The target was a tail assembly chaperone from Nocardia farcinica. Its site was a largely helical surface of aromatic and aliphatic side chains, bordered by loops and a few acidic residues.

The target sequence was: MSRNRNRRPRPAGAPEPQDFKPKSPAEREAKGGDTVEVKFRGMTFEVAADPAKWSYWQVTQWLPSNNFANACIGLLGPGQTAKIHMRYPDLTSVGALELFSELFMEIAKATGFGNTGNS

The starting design, an 83-residue minibinder, was: MKKKFSKEKKRISKIMKARLVQLLIYLYIYKRNPNPSSSDINQLYSELKDFKKVAKKYGVMSKKQEKAVNSALKSVEKLLKRQ

The predicted pose of the binder on its target:
């Protein structure tokens, strides 16, 4: 299944009717309706499902650079980022670039922007 | 070494793909802002043009990616005209 042909919006599972129906802001901010789970290298992360709700301070800071580490760390926050630090205490600069670009792609997939005809 | 060269180009291709997605997410975000900063929109335009230049230089620009970049550039130009 590596062709990523499968842009199943919510994953294979039988989605709840709410996942299929349009969402109101209040429902989107309800727990579980406003975040998506991202699985990466055996770790699990949570981010806001709609990139328009990502923190301005994190988003605007990474536009001028290709620093995916800043993007992911800003989106995840220090609590979730600690998992990566603990798993990879000796991460090199080259390894970090590769790791965080891959993690960012998983976040993008989970929020509806992965594999959008890019390949 | 052929393996080393192929691995490096593959790595660069992954990173450039991720960058394009990042820039497209920025476009999405700016389109939803009712009063986006002209400076931010100009920066996105510059980053898209730079992406196109760099990806072509490294030979990692697919035709689909080039179409996406060109479409994104047109969208950003429209945002600039609304300023």
């Amino acid at each position: 299944m590596s062709r990523n042909r499968n842009r199943r919006p919510r994953p294979a599972g039988a989605p709840e009717p709410q996942d299929f129906k349009p969402k109101s802001p209040a429902e989107r901010e309800a727990k579980g309706g406003d975040t998506v789970e991202v699985k990466f290298r055996g770790m699990t992360f949570e981010v806001a499902a709609d990139p328009a709700k990502w923190s301005y301070w994190q988003v605007t800071q990474w536009l001028p650079s290709n620093n995916f580490a800043n993007a992911c760390i800003g989106l995840l926050g220090p609590g979730q980022t600690a998992k990566i630090h603990m798993r990879y205490p000796d991460l090199t600069s080259v390894g970090a670039l590769e790791l965080f670009s891959e993690l960012f792609m998983e976040i993008a997939k989970a929020t509806g922007f992965g594999n959008t005809g890019n390949s | 070494m052929k393996k080393k060269f192929s691995k490096e180009k593959k790595r660069i291709s992954k990173i450039m793909k991720a960058r394009l997605v990042q820039l497209l997410i920025y476009l999405y975000i700016y389109k939803r802002n009712p009063n986006p900063s002209s400076s931010d929109i100009n920066q996105l335009y510059s980053e898209l043009k730079d992406f196109k230049k760099v990806a072509k230089k490294y030979g990692v620009m697919s035709k689909k990616q080039e179409k996406a970049v060109n479409s994104a550039l047109k969208s950003v130009e429209k945002l600039l005209k609304r300023q």

All structures and outcomes were computed rather than measured, each effect being judged by comparing predicted interfaces.

The first mutant, Y26D, replaced a helix 1 tyrosine that lay against target V59, W62 and L63 and hydrogen-bonded to the nearby backbone. Predicted affinity fell sharply. The model could not place the binder reliably, probably because a charged carboxylate suits this hydrophobic patch poorly.

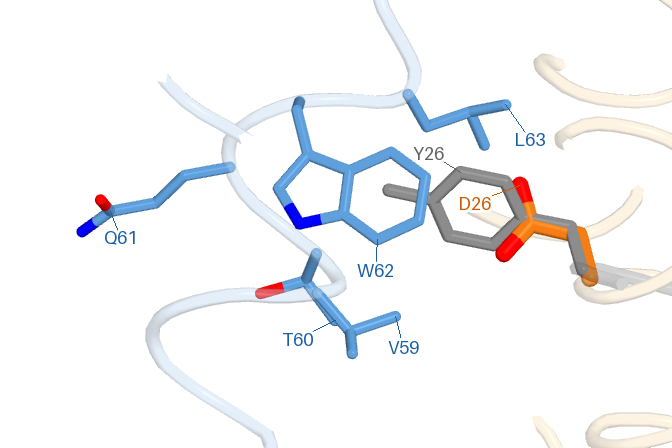
Y26D beside target V59, W62 and L63, with the old side chain gray, the new one orange and target residues blue. Here and below, any dashes link polar atoms that lie close in one sampled model; a bond that most other predictions lack is treated as absent in the text.

Y28F removed the hydroxyl from a helix 1 tyrosine that hydrogen-bonded to target D50 and touched P51, A52 and F113. The calculation strongly favored it, and it became the running best. In a shifted pose, the ring met target P15 and F113, while binder R19 and I25 gained contacts with target W62. Shedding the polar group may have let the helix settle more favorably.

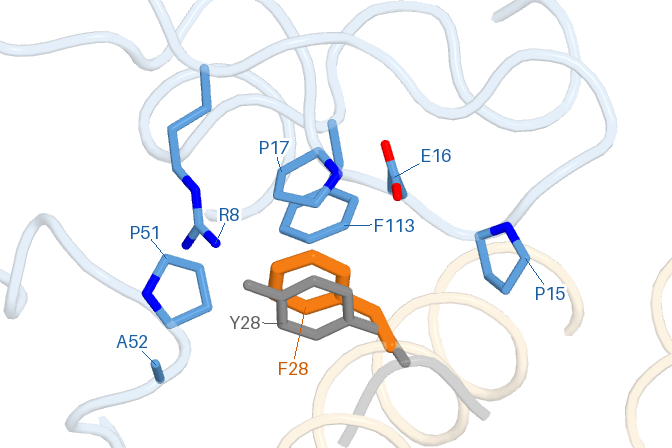
Y28F near target P15, P51, A52 and F113.

Q22W and I29W enlarged two helix 1 residues, the glutamine lying against target W62, F68 and F104 and the isoleucine against W54 and V59. This mutant was a much poorer predicted binder. Binder W22 reached more of the target, but the pose moved and binder R19 and I25 lost target W62, suggesting that the added bulk displaced the helix.

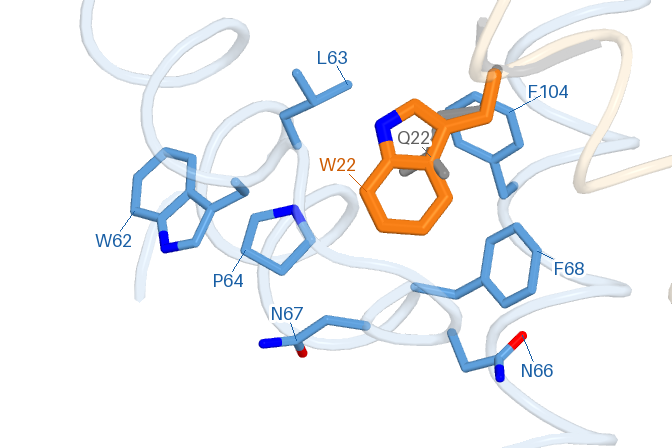
Q22W among target W62, L63, F68 and F104.

I29H changed only the isoleucine touching target W54 and V59. It was expected to hurt binding. Histidine kept just the V59 contact, and its polar ring probably matched this nonpolar surface less well.

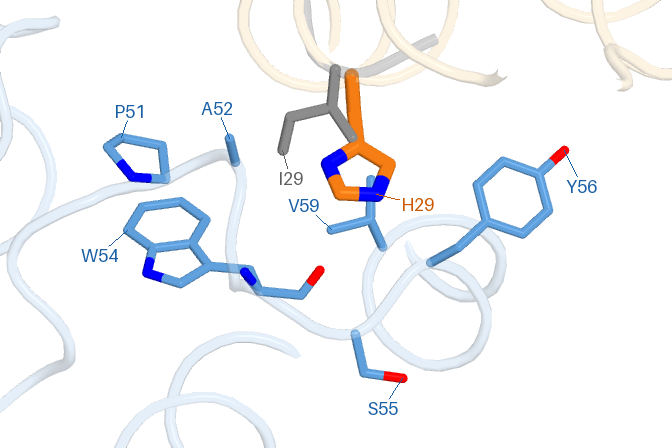
I29H near target W54, Y56 and V59.

Y26W, at the tyrosine now resting on target V59, T60 and L63, was paired with D40F, at a helix 2 aspartate hydrogen-bonded to target Y56 and T60. The pair was strongly disfavored by the calculation. The pose shifted, tryptophan lay on target L63 and P64, and phenylalanine only grazed Y56. Either the larger ring or the lost hydrogen bonds could have been responsible.

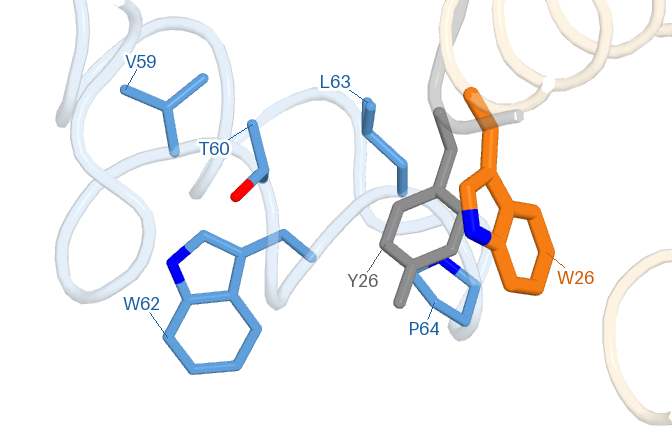
Y26W beside target V59, T60, L63 and P64.

L23K in helix 1 and E47T in helix 2 altered two neighbors of target L63, which the leucine brushed and the glutamate rested against. By the model, binding became far less likely. No dependable pose emerged, perhaps because the pair added positive charge and removed packing around a hydrophobic residue.

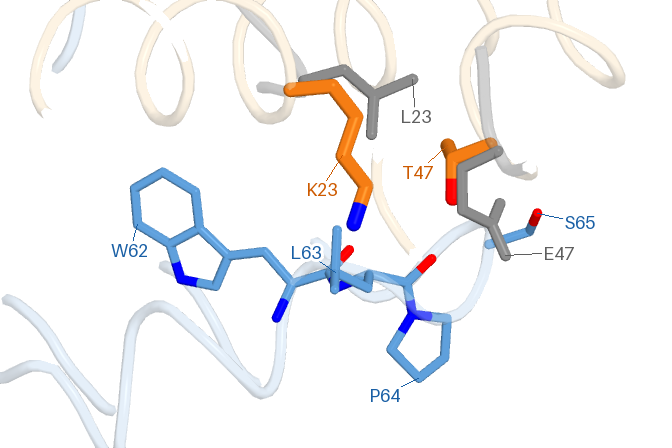
L23K and E47T near target W62, L63, P64 and S65.

K17W and Q22Y introduced rings into helix 1, where lysine had touched target M105 and glutamine had touched W62, F68 and F104. Predicted affinity dropped steeply. The binder's placement became uncertain, so crowding was plausible but could not be traced to either substitution.

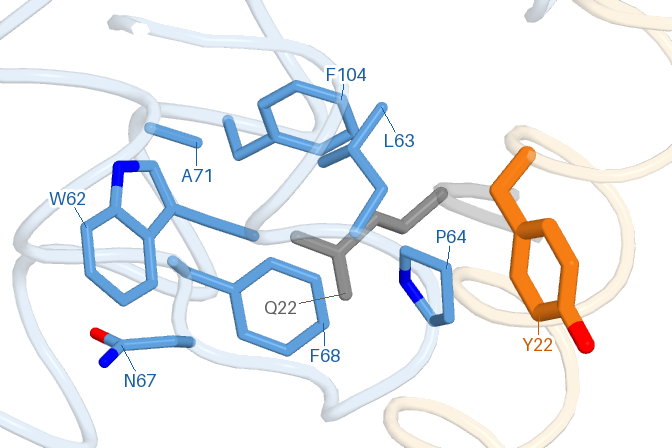
Q22Y among target W62, F68, A71 and F104.

Q22M exchanged the same glutamine, amid the same target rings, for a nonpolar residue of similar size. The result was a poorer predicted binder. Methionine kept all the glutamine's partners, while binder I25 lost target W62 and binder Y26 gained hydrogen bonds to the target backbone. These mixed changes did not clearly explain the decline.

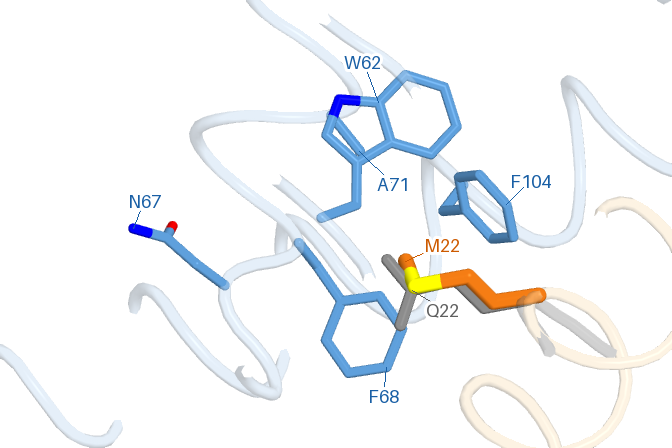
Q22M beside target W62, F68 and F104.

D40Q lengthened and neutralized the aspartate bonded to target Y56 and T60. It was expected to hurt binding greatly. Glutamine made neither hydrogen bond and scarcely reached target L63, which suggested that the short carboxylate was well matched to those hydroxyl-bearing residues.

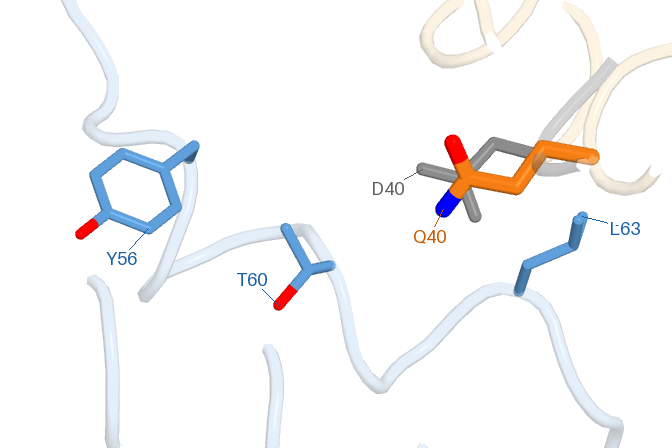
D40Q near target Y56, T60 and L63.

Q43D changed a helix 2 glutamine lying on target L63, and the accompanying S71A changed a helix 3 serine with no persistent target contact. The calculation heavily disfavored this mutant. Neither new residue engaged the target steadily, and in the altered pose binder R19, Q22 and I25 all lost target W62. Lost packing at position 43 may have contributed, although its effect was not isolated.

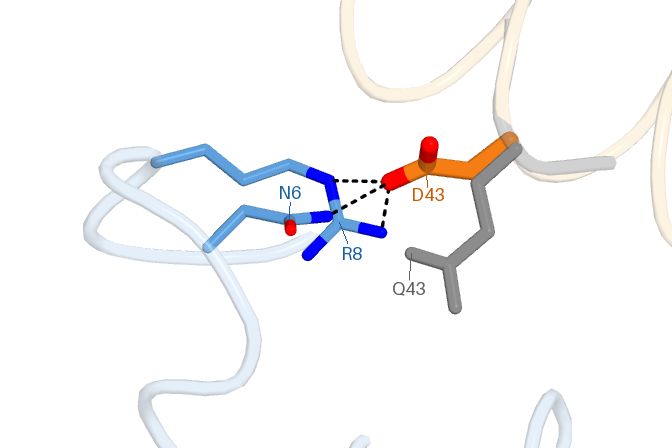
Q43D with target N6 and R8.

N33H replaced an asparagine in the loop after helix 1 that only skimmed target Y56. Binding was much less likely, by the model. Histidine and binder Y30 both packed against target Y56, while binder I25 lost target W62. The contacts offered no clear reason for so large a penalty.

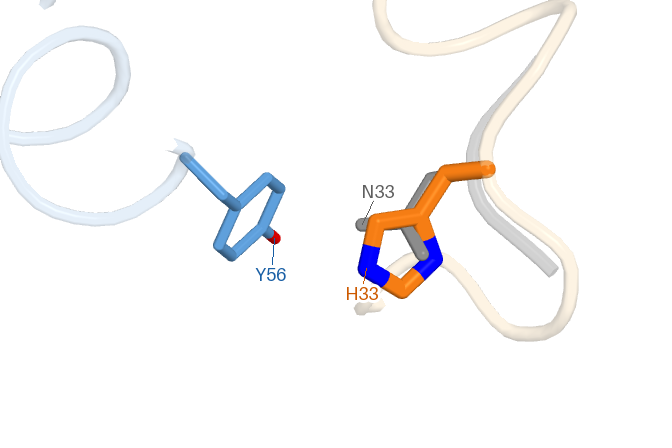
N33H beside target Y56.

V21T and Y26V changed a helix 1 valine touching target M105 and T116 and the tyrosine on target V59, T60 and L63. Predicted affinity rose, and both joined Y28F in the running best. In a shifted pose, threonine met target F104 and M105, and valine kept V59 and L63. Binder I15 also gained target F68, and binder F28 gained target P51 and A52. A compact nonpolar residue at position 26 may have allowed closer seating, but neither substitution was tested alone.

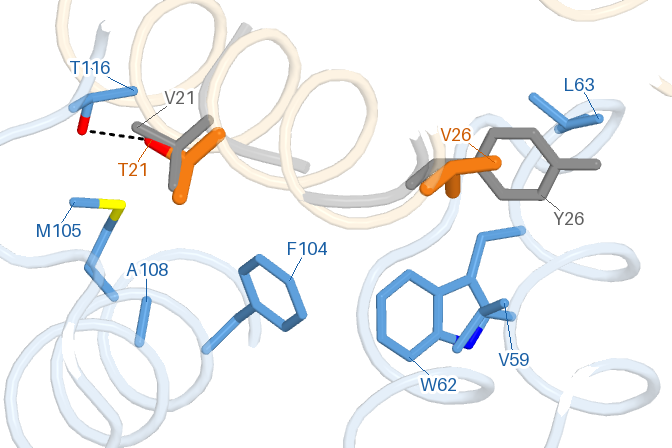
V21T and Y26V among target V59, L63, F104 and M105.

A18G removed a helix 1 methyl group nestled among target F68, S101 and M105, while L44H replaced a helix 2 leucine on target L63. Against the new running best, this was a far poorer predicted binder. No reliable complex was found. Glycine may have loosened the helix, or histidine may have spoiled a hydrophobic contact.

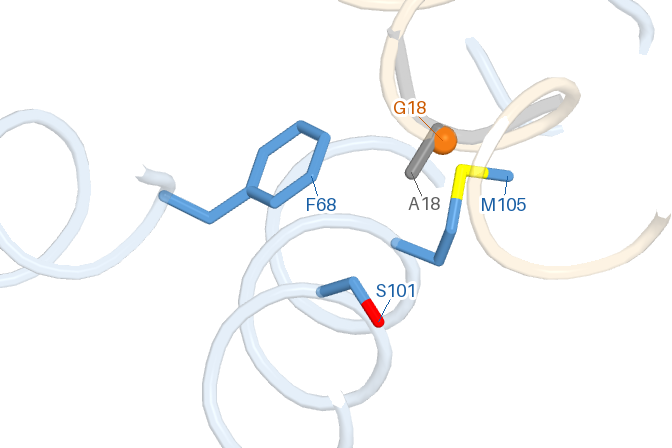
A18G beside target F68, S101 and M105.

I29L reshaped the isoleucine now on target Y56 and V59, and E47D shortened the glutamate on target L63. Together they lowered predicted affinity substantially. Leucine touched target W54 and V59, aspartate hardly reached P64, and binder I15, F28 and Y30 lost their respective contacts with target F68, A52 and T60. Side-chain shape or reach apparently mattered even when chemistry was conserved.

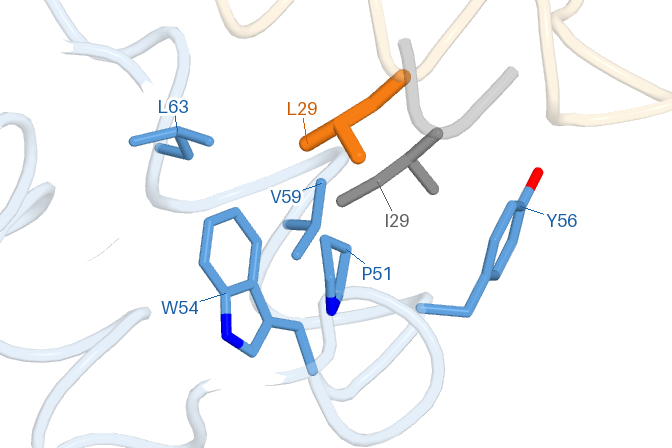
I29L near target W54, Y56 and V59.

R19K replaced a helix 1 arginine hydrogen-bonded to the backbone of target W62, L63 and S65, and S37A replaced a loop serine whose backbone bonded to target Y56. Predicted affinity was essentially unchanged, and neither was carried forward. Lysine kept the bonds to target W62 and S65 and touched F68, while alanine kept the bond to Y56. Preserving most of this network probably accounted for the tolerance.

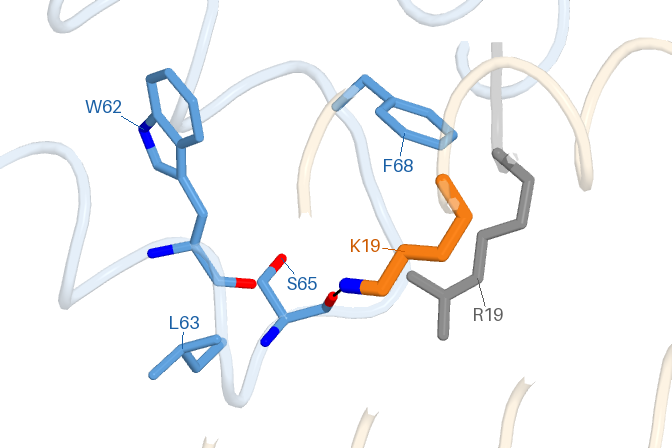
R19K beside target W62, L63, S65 and F68.

A18F put a large ring where alanine had faced target F68, S101 and M105. The calculation strongly disfavored it. The model settled on no trustworthy pose, most likely because the helix ran too close to the target here to accommodate phenylalanine.

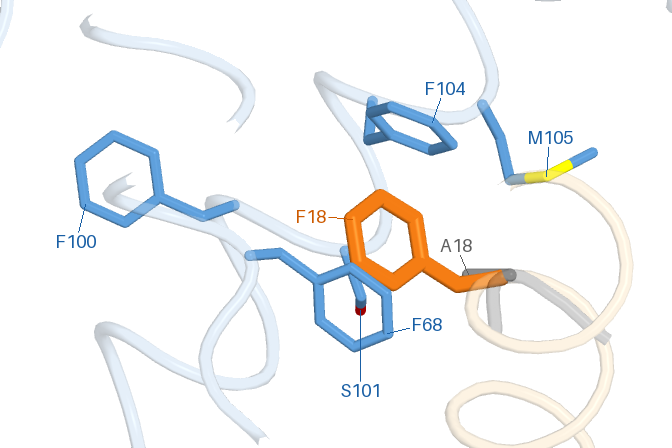
A18F among target F68, S101, F104 and M105.

R11N and Y30W altered opposite ends of helix 1, where arginine formed a salt bridge with target E98 and tyrosine lay on target Y56 and hydrogen-bonded to T60. The pair was expected to hurt binding severely. The pose was left in doubt. Asparagine cannot form a salt bridge and tryptophan lacks the hydroxyl, so either loss could have contributed.

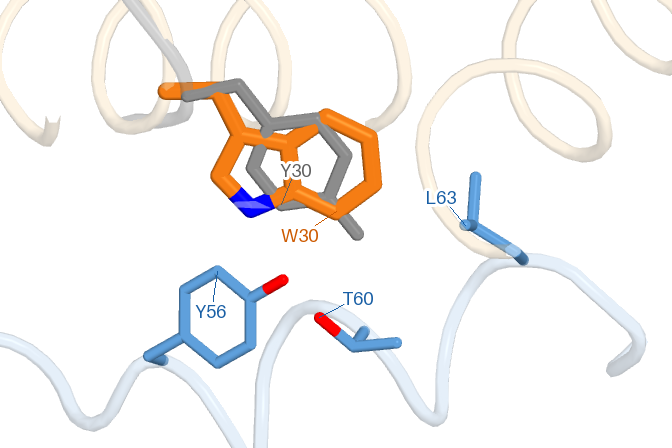
Y30W near target Y56, T60 and L63.

The best design overall carried V21T, Y26V and Y28F. It was a far better predicted binder than the start, with a confidently modelled interface.

Its sequence was: MKKKFSKEKKRISKIMKARLTQLLIVLFIYKRNPNPSSSDINQLYSELKDFKKVAKKYGVMSKKQEKAVNSALKSVEKLLKRQ

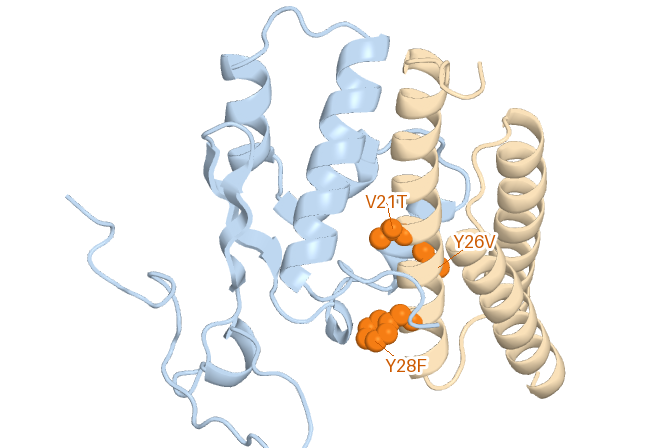
The final complex, with the target pale blue, the binder pale orange and the side chains from V21T, Y26V and Y28F as orange spheres.

Taken together, the predictions favored a binder whose first helix lay closely along the target's hydrophobic surface. At its center they preferred a small alanine at binder position 18, facing target F68 and M105, and glutamine at 22 among target W62, F68 and F104, with the untested binder I25 packed alongside. Further along, they favored phenylalanine over tyrosine at 28 and a branched nonpolar isoleucine at 29. Threonine at 21 and valine at 26 were favored as a pair.

Around this core, the model preferred aspartate at binder position 40, near target Y56 and T60, and accepted arginine or lysine at 19 as a donor to the target backbone. The best design also retained the salt bridge from binder R11 to target E98, the hydrogen bond from binder Y30 to target T60, and the packing of binder Q43, L44 and E47 around target L63, although these positions were changed only in double mutants. The predictions argued against bulk at binder position 18, histidine at 29 and a charged aspartate at 26, and less conclusively against large rings at 22. Added contacts alone did not ensure higher predicted affinity, and many disfavored mutants had loosened their hold on target W62.